Q: The target is the phage resistance protein from Lacticaseibacillus, possibly one domain of it. Target sequence: MPRKSRKMPYKKIIAIYCEGESEKAYFKMLKRKYHAANVHVHSPKLVITSVGLSGMSLLKKAFQKVQRLKSNEQAEEVYVVFDRDSLGPSEIADCRRFAMQHNMSIISQMSILKSGS
The binder is a 70-residue minibinder. Starting sequence: SEEEEIRRTLAEIHKTMAKVFPDPKIREGFERSAKESVEMAMRELGFSKKKALRLGLAFLLIILRVLQNQ

A model of the two together, with the target as the first chain:
Amino acid sequence: MPRKSRKMPYKKIIAIYCEGESEKAYFKMLKRKYHAANVHVHSPKLVITSVGLSGMSLLKKAFQKVQRLKSNEQAEEVYVVFDRDSLGPSEIADCRRFAMQHNMSIISQMSILKSGS
Amino acid sequence: SEEEEIRRTLAEIHKTMAKVFPDPKIREGFERSAKESVEMAMRELGFSKKKALRLGLAFLLIILRVLQNQ
């Protein structure tokens, strides 16, 4: 049951936006399998949303959805996952710029944008 | 090349996994679950092996980053 709490301990919310229903289904399957491997005992809450778009369109729609989240639904980190195979280098650069401007992380080909430290 | 990127991503995952989960049995469980998930994605969701691997590694990278930052 959903509930709102302002001063009680809570798990961080991590939002994952992806292209389609099959990608969402796969991520839900992975979430369940990794929970069974005892990975998620203390992990944050993962909220997985499919958008039906890719690339820049997906990023823009994900940002719109993030802006509409209620205060108790705010995600501490936002990841946007799409296949870069259909994008040229300048399109990928534009996507990265948009994501940086709006505090979102792109996972387009398995590299993590926040590398090192 | 794509194969080099995959290899470097796997090396990064392995390094991060050892840091987050020192117990090798837990790491082996992850590897087994990832392989099973790739096979299920191909069979049940119609993914190519390439797509299943890319999305599976993407998800694992997210999980490890989140756990590392807790």
All structures and binding effects discussed here come from computation; none has been measured. The first design is E44L + R65E, changing the binder's Glu44 in helix 2 and Arg65 in helix 3. How does it fare against the start?

A: It is predicted to bind about as well as the start, so the start remains the best design so far. Glu44 only brushes the target's Met29, and Leu44 finds no steady partner. Arg65 packs on the target's Ile112, while Glu65 merely grazes Tyr79. The binder's Leu60 also loses its packing on the target's Tyr34. A likely reading is that neither original side chain contributes much here.

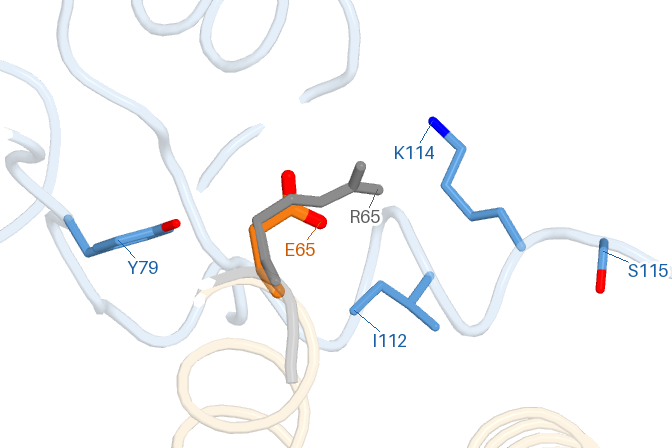
Close-up of R65E, old side chain gray and new one orange, with the target's Tyr79, Ile112, Lys114 and Ser115 in blue. Only one of the repeated predictions is pictured each time, with dashes for its possible hydrogen bonds; the description keeps to bonds found in a majority of the models.

Q: The next design, also built on the start, is T9I + V38E. Thr9 is in the binder's helix 1 and Val38 in helix 2. What happens?

A: This design is predicted to strengthen binding, and both edits are carried forward. The contacts don't explain why. Thr9 packs on the target's Met110, yet Ile9 has no steady contact, and the binder's Leu57 leaves Met110 too. Residue 38 only skims the target's Tyr26, as valine or as glutamate. The two edits came together, so neither can be credited alone.

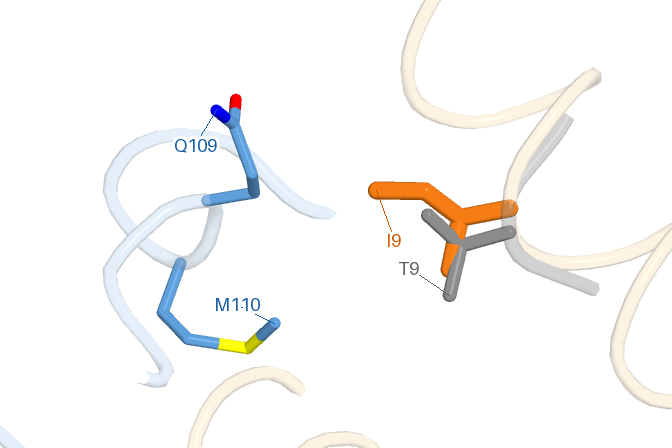
Close-up of T9I, with the target's Gln109 and Met110.

Q: On that new best, the design S37P + G56L changes Ser37 in helix 2 and Gly56 in helix 3 of the binder. Is it an improvement?

A: No, it is expected to be a weaker binder, and the best design so far stands. The edited residues actually gain contact: Pro37 keeps the target's Leu30 and adds Tyr26, and Leu56 packs on Leu30, which Gly56 only touched lightly. Elsewhere, the binder's Ser33 lets go of the target's Lys33, and Phe59 lets go of Ile16. Those losses may outweigh the gains, but the pair doesn't show which edit is responsible.

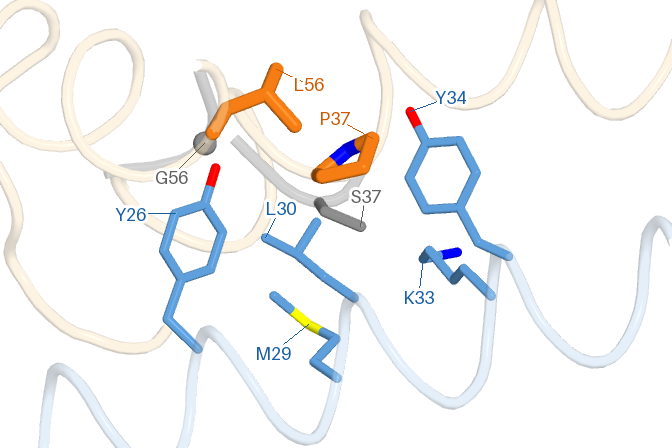
Close-up of S37P and G56L, with the target's Tyr26, Met29, Leu30, Lys33 and Tyr34.

Q: What about A58S + F59E, two neighbors in the binder's helix 3?

A: It is computed to be strongly unfavorable and is dropped. Phe59 sits against the target's Ile16, Phe27, Leu30, Lys31, Tyr34 and Leu46. With glutamate there, the model no longer places the binder with any confidence, so the new contacts can't be read. Ala58 had only light contact with Val81 and Ile107. The likeliest inference is that a negative charge is a poor replacement for an aromatic ring in such a greasy setting.

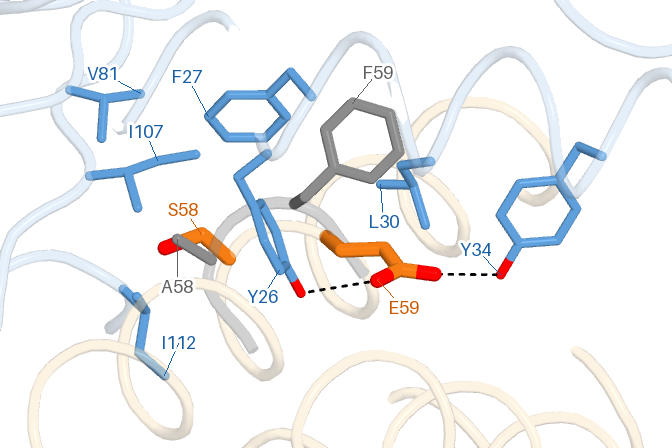
Close-up of F59E and A58S, with the target's Tyr26, Phe27, Leu30, Tyr34, Val81, Ile107 and Ile112.

Q: The design E36I + F59R puts a positive charge at 59 instead, and replaces Glu36 in the binder's helix 2. How does that do?

A: It is predicted to weaken binding greatly, so the best design so far is unchanged. Glu36 forms a salt bridge with the target's Lys33, which isoleucine cannot make, and Phe59 holds the nonpolar cluster just described. Again the binder has no reliable placement. Arginine's charge probably suits that cluster no better than glutamate's, though the loss of Glu36 may contribute.

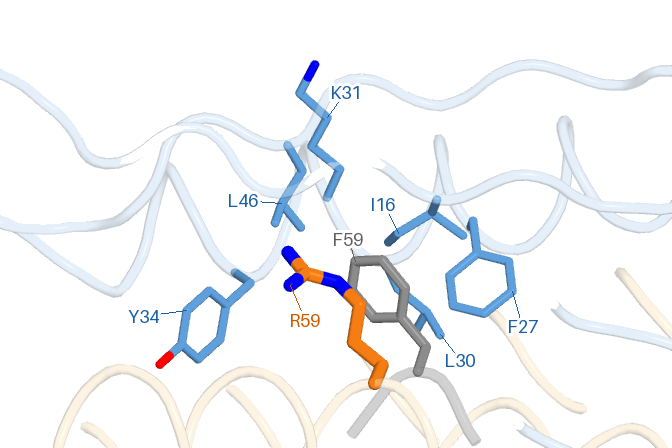
Close-up of F59R, with the target's Ile16, Phe27, Leu30, Lys31, Tyr34 and Leu46.

Q: Next comes I6E + L55Y, with Ile6 in helix 1 and Leu55 in helix 3 of the binder. Does it help?

A: It is expected to reduce affinity, and neither edit is kept. Ile6 packs on the target's Leu113, and Glu6 has no steady contact. Tyr55 keeps Leu55's packing on Glu23, Tyr26 and Phe27, adds Val81 and Gln109, and its side chain hydrogen-bonds to the backbone of Asp83. The binder's Val66 loses Tyr79. The added contacts at 55 evidently don't rescue the design, but the contacts don't settle which edit costs more.

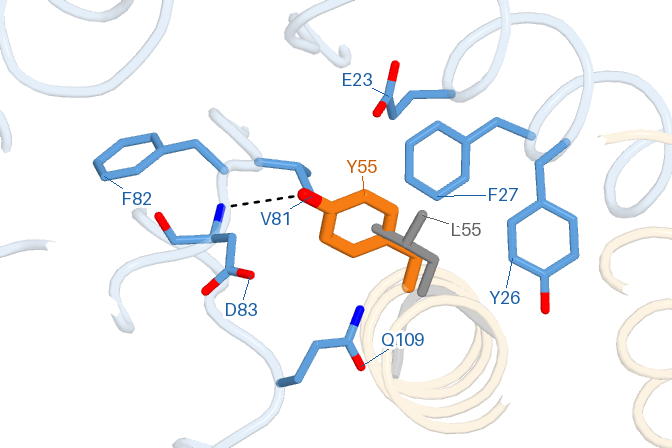
Close-up of L55Y, with the target's Glu23, Tyr26, Phe27, Val81, Phe82, Asp83 and Gln109.

Q: G56L + A58S brings together two helix 3 edits that have each appeared with another partner. What is the result?

A: This one is predicted to strengthen binding, and it becomes the best design so far. Leu56 packs on the target's Leu30, where Gly56 had only a light touch; nonpolar against nonpolar is a plausible source of the gain. Ser58 still makes only passing contact, now with Val81, Ile107, Gln109 and Ile112. In helix 1, the binder's His14 gains a hydrogen bond to Tyr34 and Met17 packs there, while Phe59 loses Ile16. The edits' shares remain unknown.

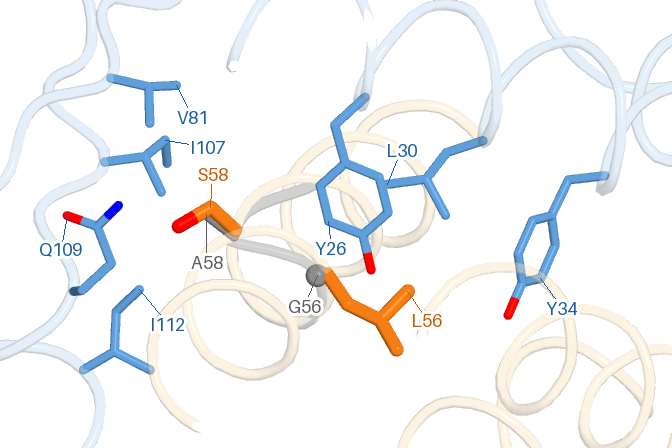
Close-up of A58S and G56L, with the target's Tyr26, Leu30, Tyr34, Val81, Ile107, Gln109 and Ile112.

Q: From there, E36M + I62N changes Glu36 in helix 2 and Ile62 in helix 3. Where does it land?

A: Far below the best design so far, which stays: it is predicted to be a much weaker binder. Ile62 packs on the target's Ile16, Tyr79 and Ile107, but Asn62 keeps only Tyr79. Met36 gives up the salt bridge with Lys33 and finds no steady contact. A polar side chain is probably a poor match for the two isoleucines, though the change at 36 could share the blame.

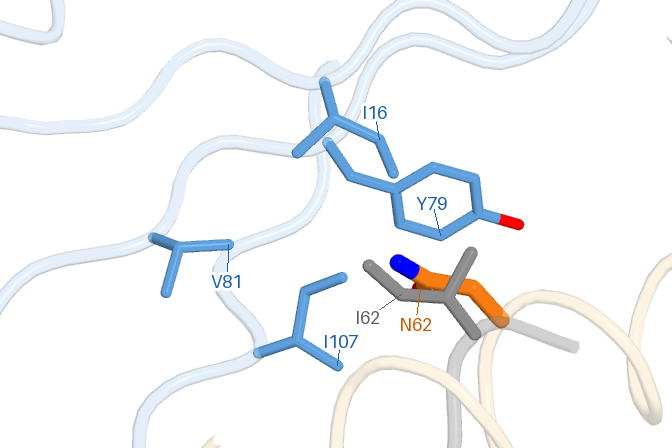
Close-up of I62N, with the target's Ile16, Tyr79, Val81 and Ile107.

Q: E36A + F59R tries arginine at 59 on this newer background, with alanine at 36. Does the outcome differ?

A: It is computed to be highly unfavorable, and the edits are discarded. This time the binder can be placed. Phe59 packs on the target's Phe27, Leu30, Lys31, Tyr34 and Leu46, whereas Arg59 keeps only Phe27 and Leu30. Ala36 loses the salt bridge with Lys33. Arginine's charge is a likely problem in this largely nonpolar patch, but the effect of residue 36 is still not separated.

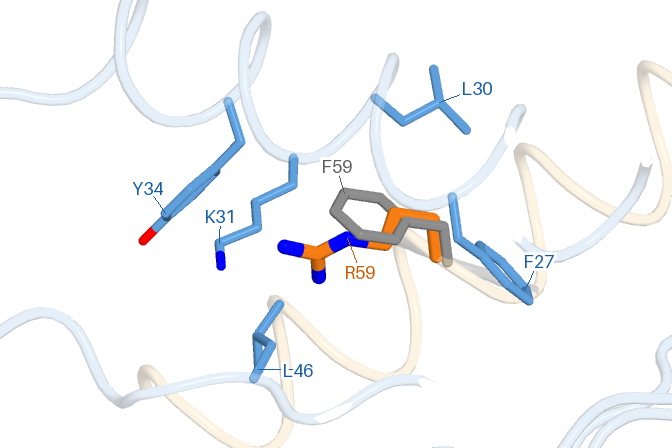
Close-up of F59R, with the target's Phe27, Leu30, Lys31, Tyr34 and Leu46.

Q: Now H14M + I62R, at His14 in helix 1 and Ile62 in helix 3 of the binder. What do the predictions say?

A: They point to much weaker binding, so the best design so far holds. Arg62 keeps the target's Tyr79 but loses Ile16 and Ile107. Met14 loses the hydrogen bond to Tyr34. The binder's Arg65 gains a salt bridge with Glu77, which doesn't make up the difference. As with asparagine, a polar residue at 62 seems ill suited to the isoleucines there.

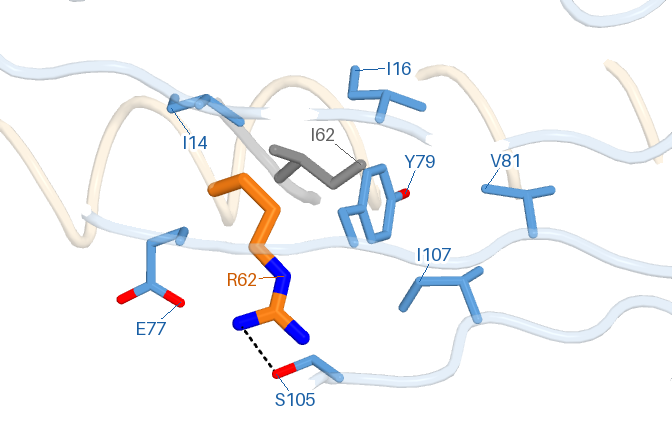
Close-up of I62R, with the target's Ile14, Ile16, Glu77, Tyr79, Val81, Ser105 and Ile107.

Q: F30I + F47V trims two binder aromatics, Phe30 in helix 2 and Phe47 in the loop before helix 3. With what effect?

A: The design is expected to reduce affinity sharply and is set aside. Phe30 packs on the target's Tyr34 and Ala37, and its backbone hydrogen-bonds to Tyr34; Ile30 keeps only the packing on Tyr34. Phe47 packs on Ser22 and Tyr26, but Val47 just grazes Ser22. Smaller side chains probably cover less of the target, though the pair can't say which loss matters more.

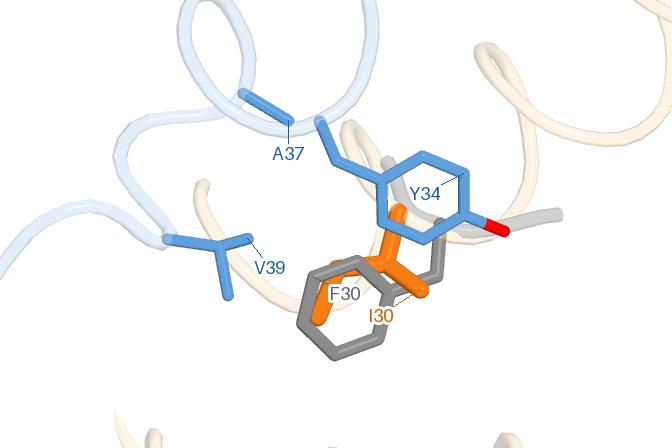
Close-up of F30I, with the target's Tyr34, Ala37 and Val39.

Q: S37L + S58A puts leucine at 37 in helix 2 and returns 58 in helix 3 to alanine. Is that better or worse?

A: Better: it is predicted to enhance affinity, and both edits go into the new best design so far. Ser37 packs only on the target's Leu30, while Leu37 reaches Met29, Leu30 and Lys33. Ala58, like Ser58, has only faint contacts. The binder's Phe21 and Ile63 now pack on Tyr34, although His14's hydrogen bond there is lost, as is the packing of Glu2 and Ile6 on Leu113. Leucine's larger nonpolar surface is a reasonable explanation, but not an isolated one.

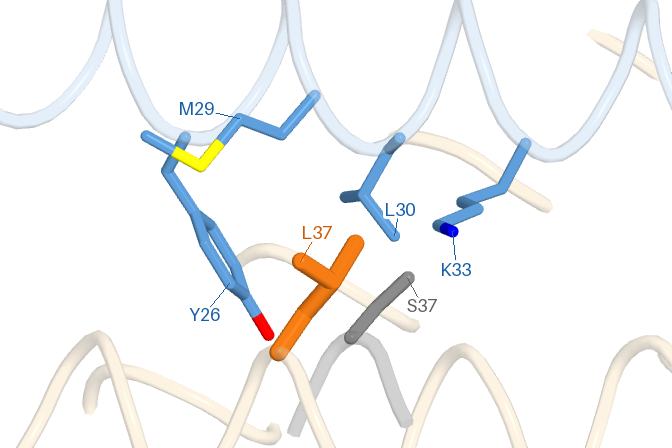
Close-up of S37L, with the target's Tyr26, Met29, Leu30 and Lys33.

Q: Against this best, consider E12R + L61E, at Glu12 in helix 1 and Leu61 in helix 3. Any change?

A: Practically none is predicted, and the best design so far stays as it is. Glu12 barely meets the target's Met110, and Arg12 has no steady contact. Leu61 skims Met110, Ser111 and Ile112; Glu61 skims Ile107. With so little contact to begin with, there is probably little to lose.

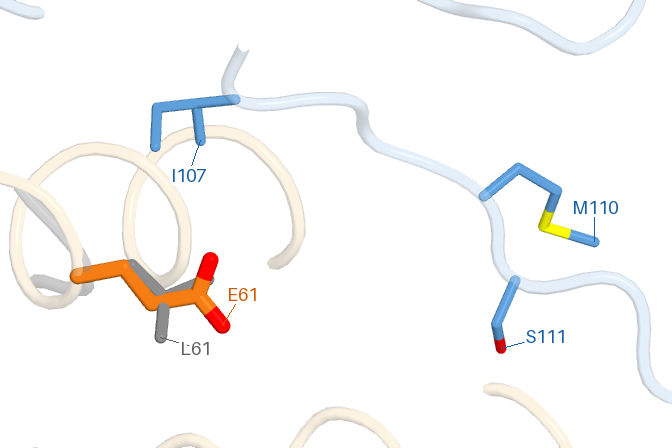
Close-up of L61E, with the target's Ile107, Met110 and Ser111.

Q: L37P + E38V changes two adjacent residues in the binder's helix 2. How does it compare?

A: It is computed to be neither clearly favorable nor unfavorable, so it isn't adopted. Pro37 retains the target's Met29, Leu30 and Lys33 and adds Tyr26, and Val38, like Glu38, only touches Tyr26. The binder's Glu36 regains its salt bridge with Lys33, while Arg54 loses the one with Asp83. Proline is also nonpolar, which may be why the contacts at 37 survive.

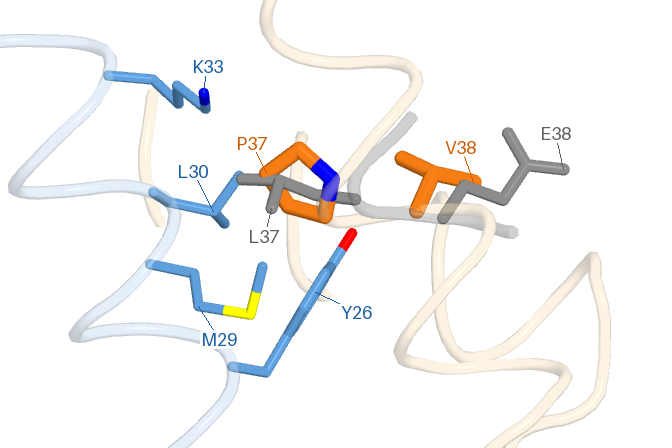
Close-up of L37P and E38V, with the target's Tyr26, Met29, Leu30 and Lys33.

Q: Then F21M + R65P, with Phe21 in the loop after helix 1 and Arg65 in helix 3 of the binder?

A: That design is predicted to weaken binding severely, and it goes no further. Phe21 packs on the target's Tyr34, but Met21 shifts to Asn38. Arg65 packs on Tyr79 and Ile112, and Pro65 only brushes Tyr79. The binder's Asn69 also loses its hydrogen bond and packing with Glu77. Proline fits poorly inside a helix and may disturb this end of helix 3, but the loss of Phe21 could matter as well.

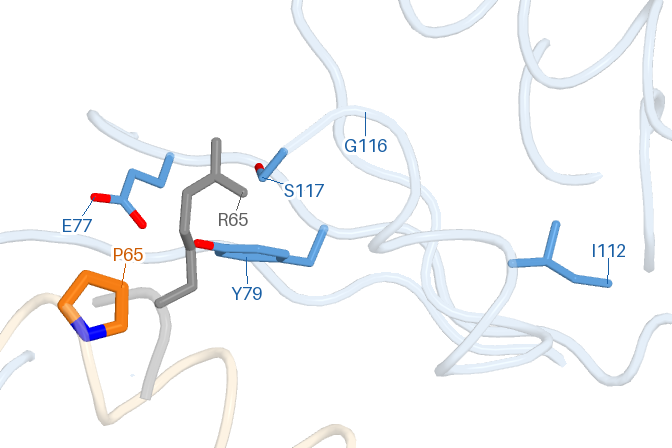
Close-up of R65P, with the target's Glu77, Tyr79, Ile112, Gly116 and Ser117.

Q: F59Y + R65Y places tyrosine at two helix 3 positions. Is Tyr59 close enough to phenylalanine?

A: The pair is expected to be a far weaker binder, so Phe59 and Arg65 stay. The contacts don't account for so large a drop: Tyr59 still packs on the target's Phe27, Leu30, Lys31, Tyr34 and Leu46, and Tyr65 loses only Ile112 while keeping Tyr79. Tyrosine's added polar hydroxyl may be unwelcome at 59, but R65Y could also be at fault.

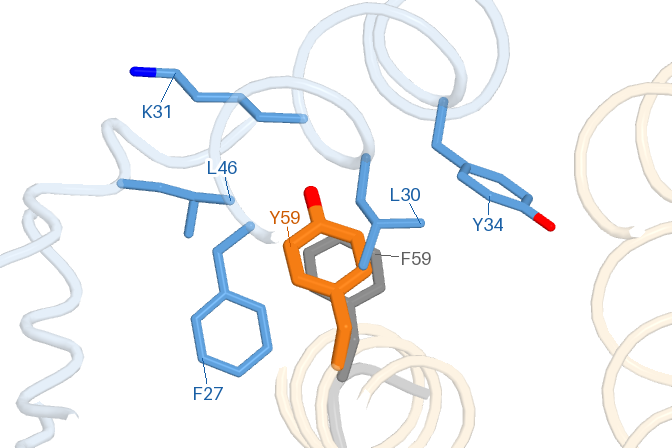
Close-up of F59Y, with the target's Phe27, Leu30, Lys31, Tyr34 and Leu46.

Q: What does F47M + R54N do, at Phe47 in the loop and Arg54 in helix 3 of the binder?

A: Predicted binding hardly moves, and the best design so far is kept. Met47 still packs on the target's Ser22 and Tyr26. Asn54 keeps Gln109 but gives up Arg54's salt bridges with Asp83 and Asp85. Methionine is large and nonpolar too, which may be why it can stand in for phenylalanine. The salt bridges look less decisive than their charges suggest, unless the other edit offsets their loss.

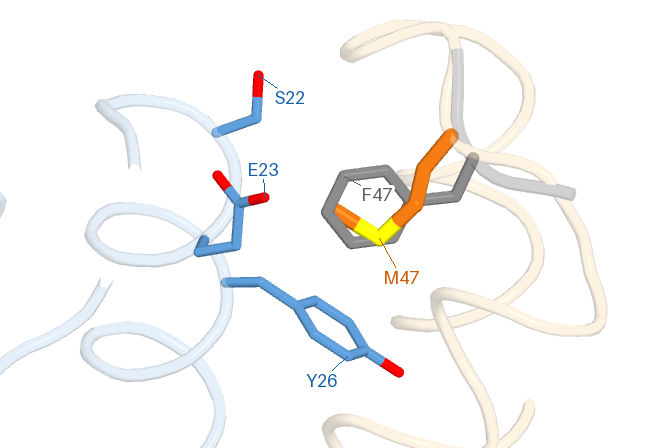
Close-up of F47M, with the target's Ser22, Glu23 and Tyr26.

Q: And A52I + R65S, both in the binder's helix 3?

A: This design is computed to be about level with the best design so far, which is retained. Ala52's backbone hydrogen bond to the target's Tyr26 gives way to Ile52 packing on that same residue. Ser65 drops Ile112 but packs on Tyr79 and hydrogen-bonds to it. One kind of contact seems to replace another, with no net gain.

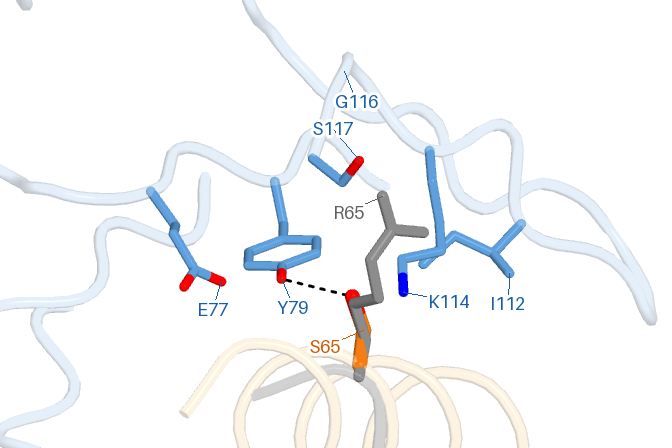
Close-up of R65S, with the target's Glu77, Tyr79, Ile112, Lys114, Gly116 and Ser117.

Q: S33Y + L37M alters two helix 2 residues of the binder, Ser33 and Leu37. What is its predicted effect?

A: It is predicted to weaken binding, and neither edit is accepted. Tyr33 packs on the target's Lys33, just as Ser33 does. Met37 keeps Met29 and Leu30 and gains Tyr26, but loses Lys33. The binder's Phe30 also leaves Lys33. Less contact with that lysine may play a part, but the contacts give no firm explanation.

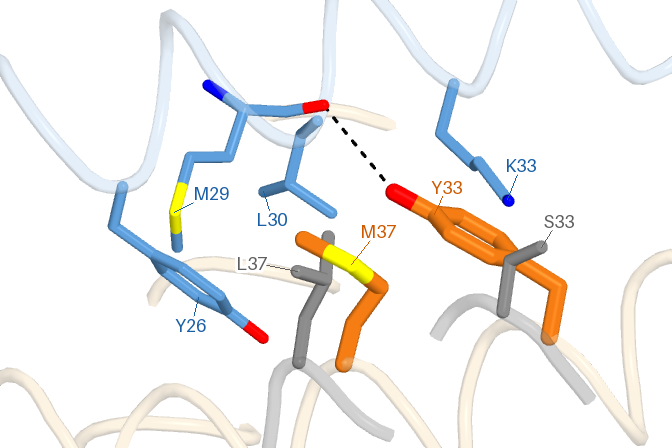
Close-up of L37M and S33Y, with the target's Tyr26, Met29, Leu30 and Lys33.

Q: Which design is the best overall, and how does it differ from the start?

A: It is the one that gained S37L + S58A. Relative to the start it carries T9I, V38E, S37L and G56L, with alanine back at 58. It is predicted to be a much stronger binder than the start, with a confidently modelled interface. Its sequence: SEEEEIRRILAEIHKTMAKVFPDPKIREGFERSAKELEEMAMRELGFSKKKALRLLLAFLLIILRVLQNQ

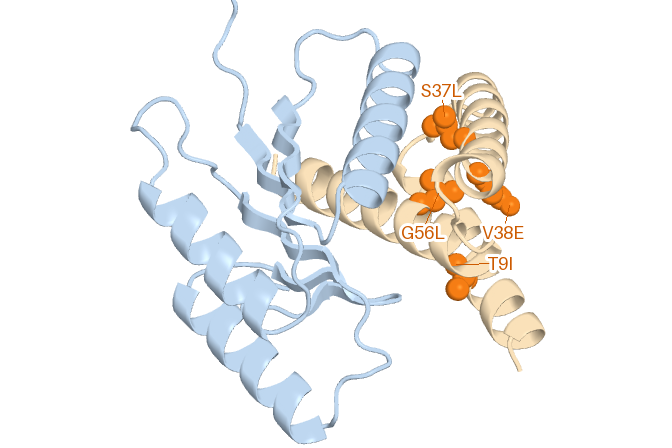
The whole final complex, target pale blue and binder pale orange, with the side chains that differ from the start as orange spheres.

Q: What does this target want from a binder?

A: The predictions favor a nonpolar face on helices 2 and 3. At 59, keep phenylalanine against the target's Phe27, Leu30, Tyr34 and Leu46; every design with glutamate, arginine or tyrosine there falls far behind, though always with a second edit. At 62, keep isoleucine against Ile16 and Ile107, and avoid asparagine and arginine. Leucine at 37 and 56 suits Met29 and Leu30, and both arrive in improved designs, but neither is proven alone. Large nonpolar side chains look best at 30 and 47, where methionine seems tolerable at 47.

Charge appears secondary. Glu36 can pair with the target's Lys33, and the designs replacing it do badly, but always alongside a damaging change at 59 or 62. Arg54 faces Asp83 and Asp85, yet asparagine costs little in the one design that tries it. Positions 12, 52 and 61 look forgiving. So does 65 with serine or glutamate, while proline and tyrosine there appear only in designs that fail badly. Above all, avoid putting charged or polar groups into the nonpolar patches around 59 and 62.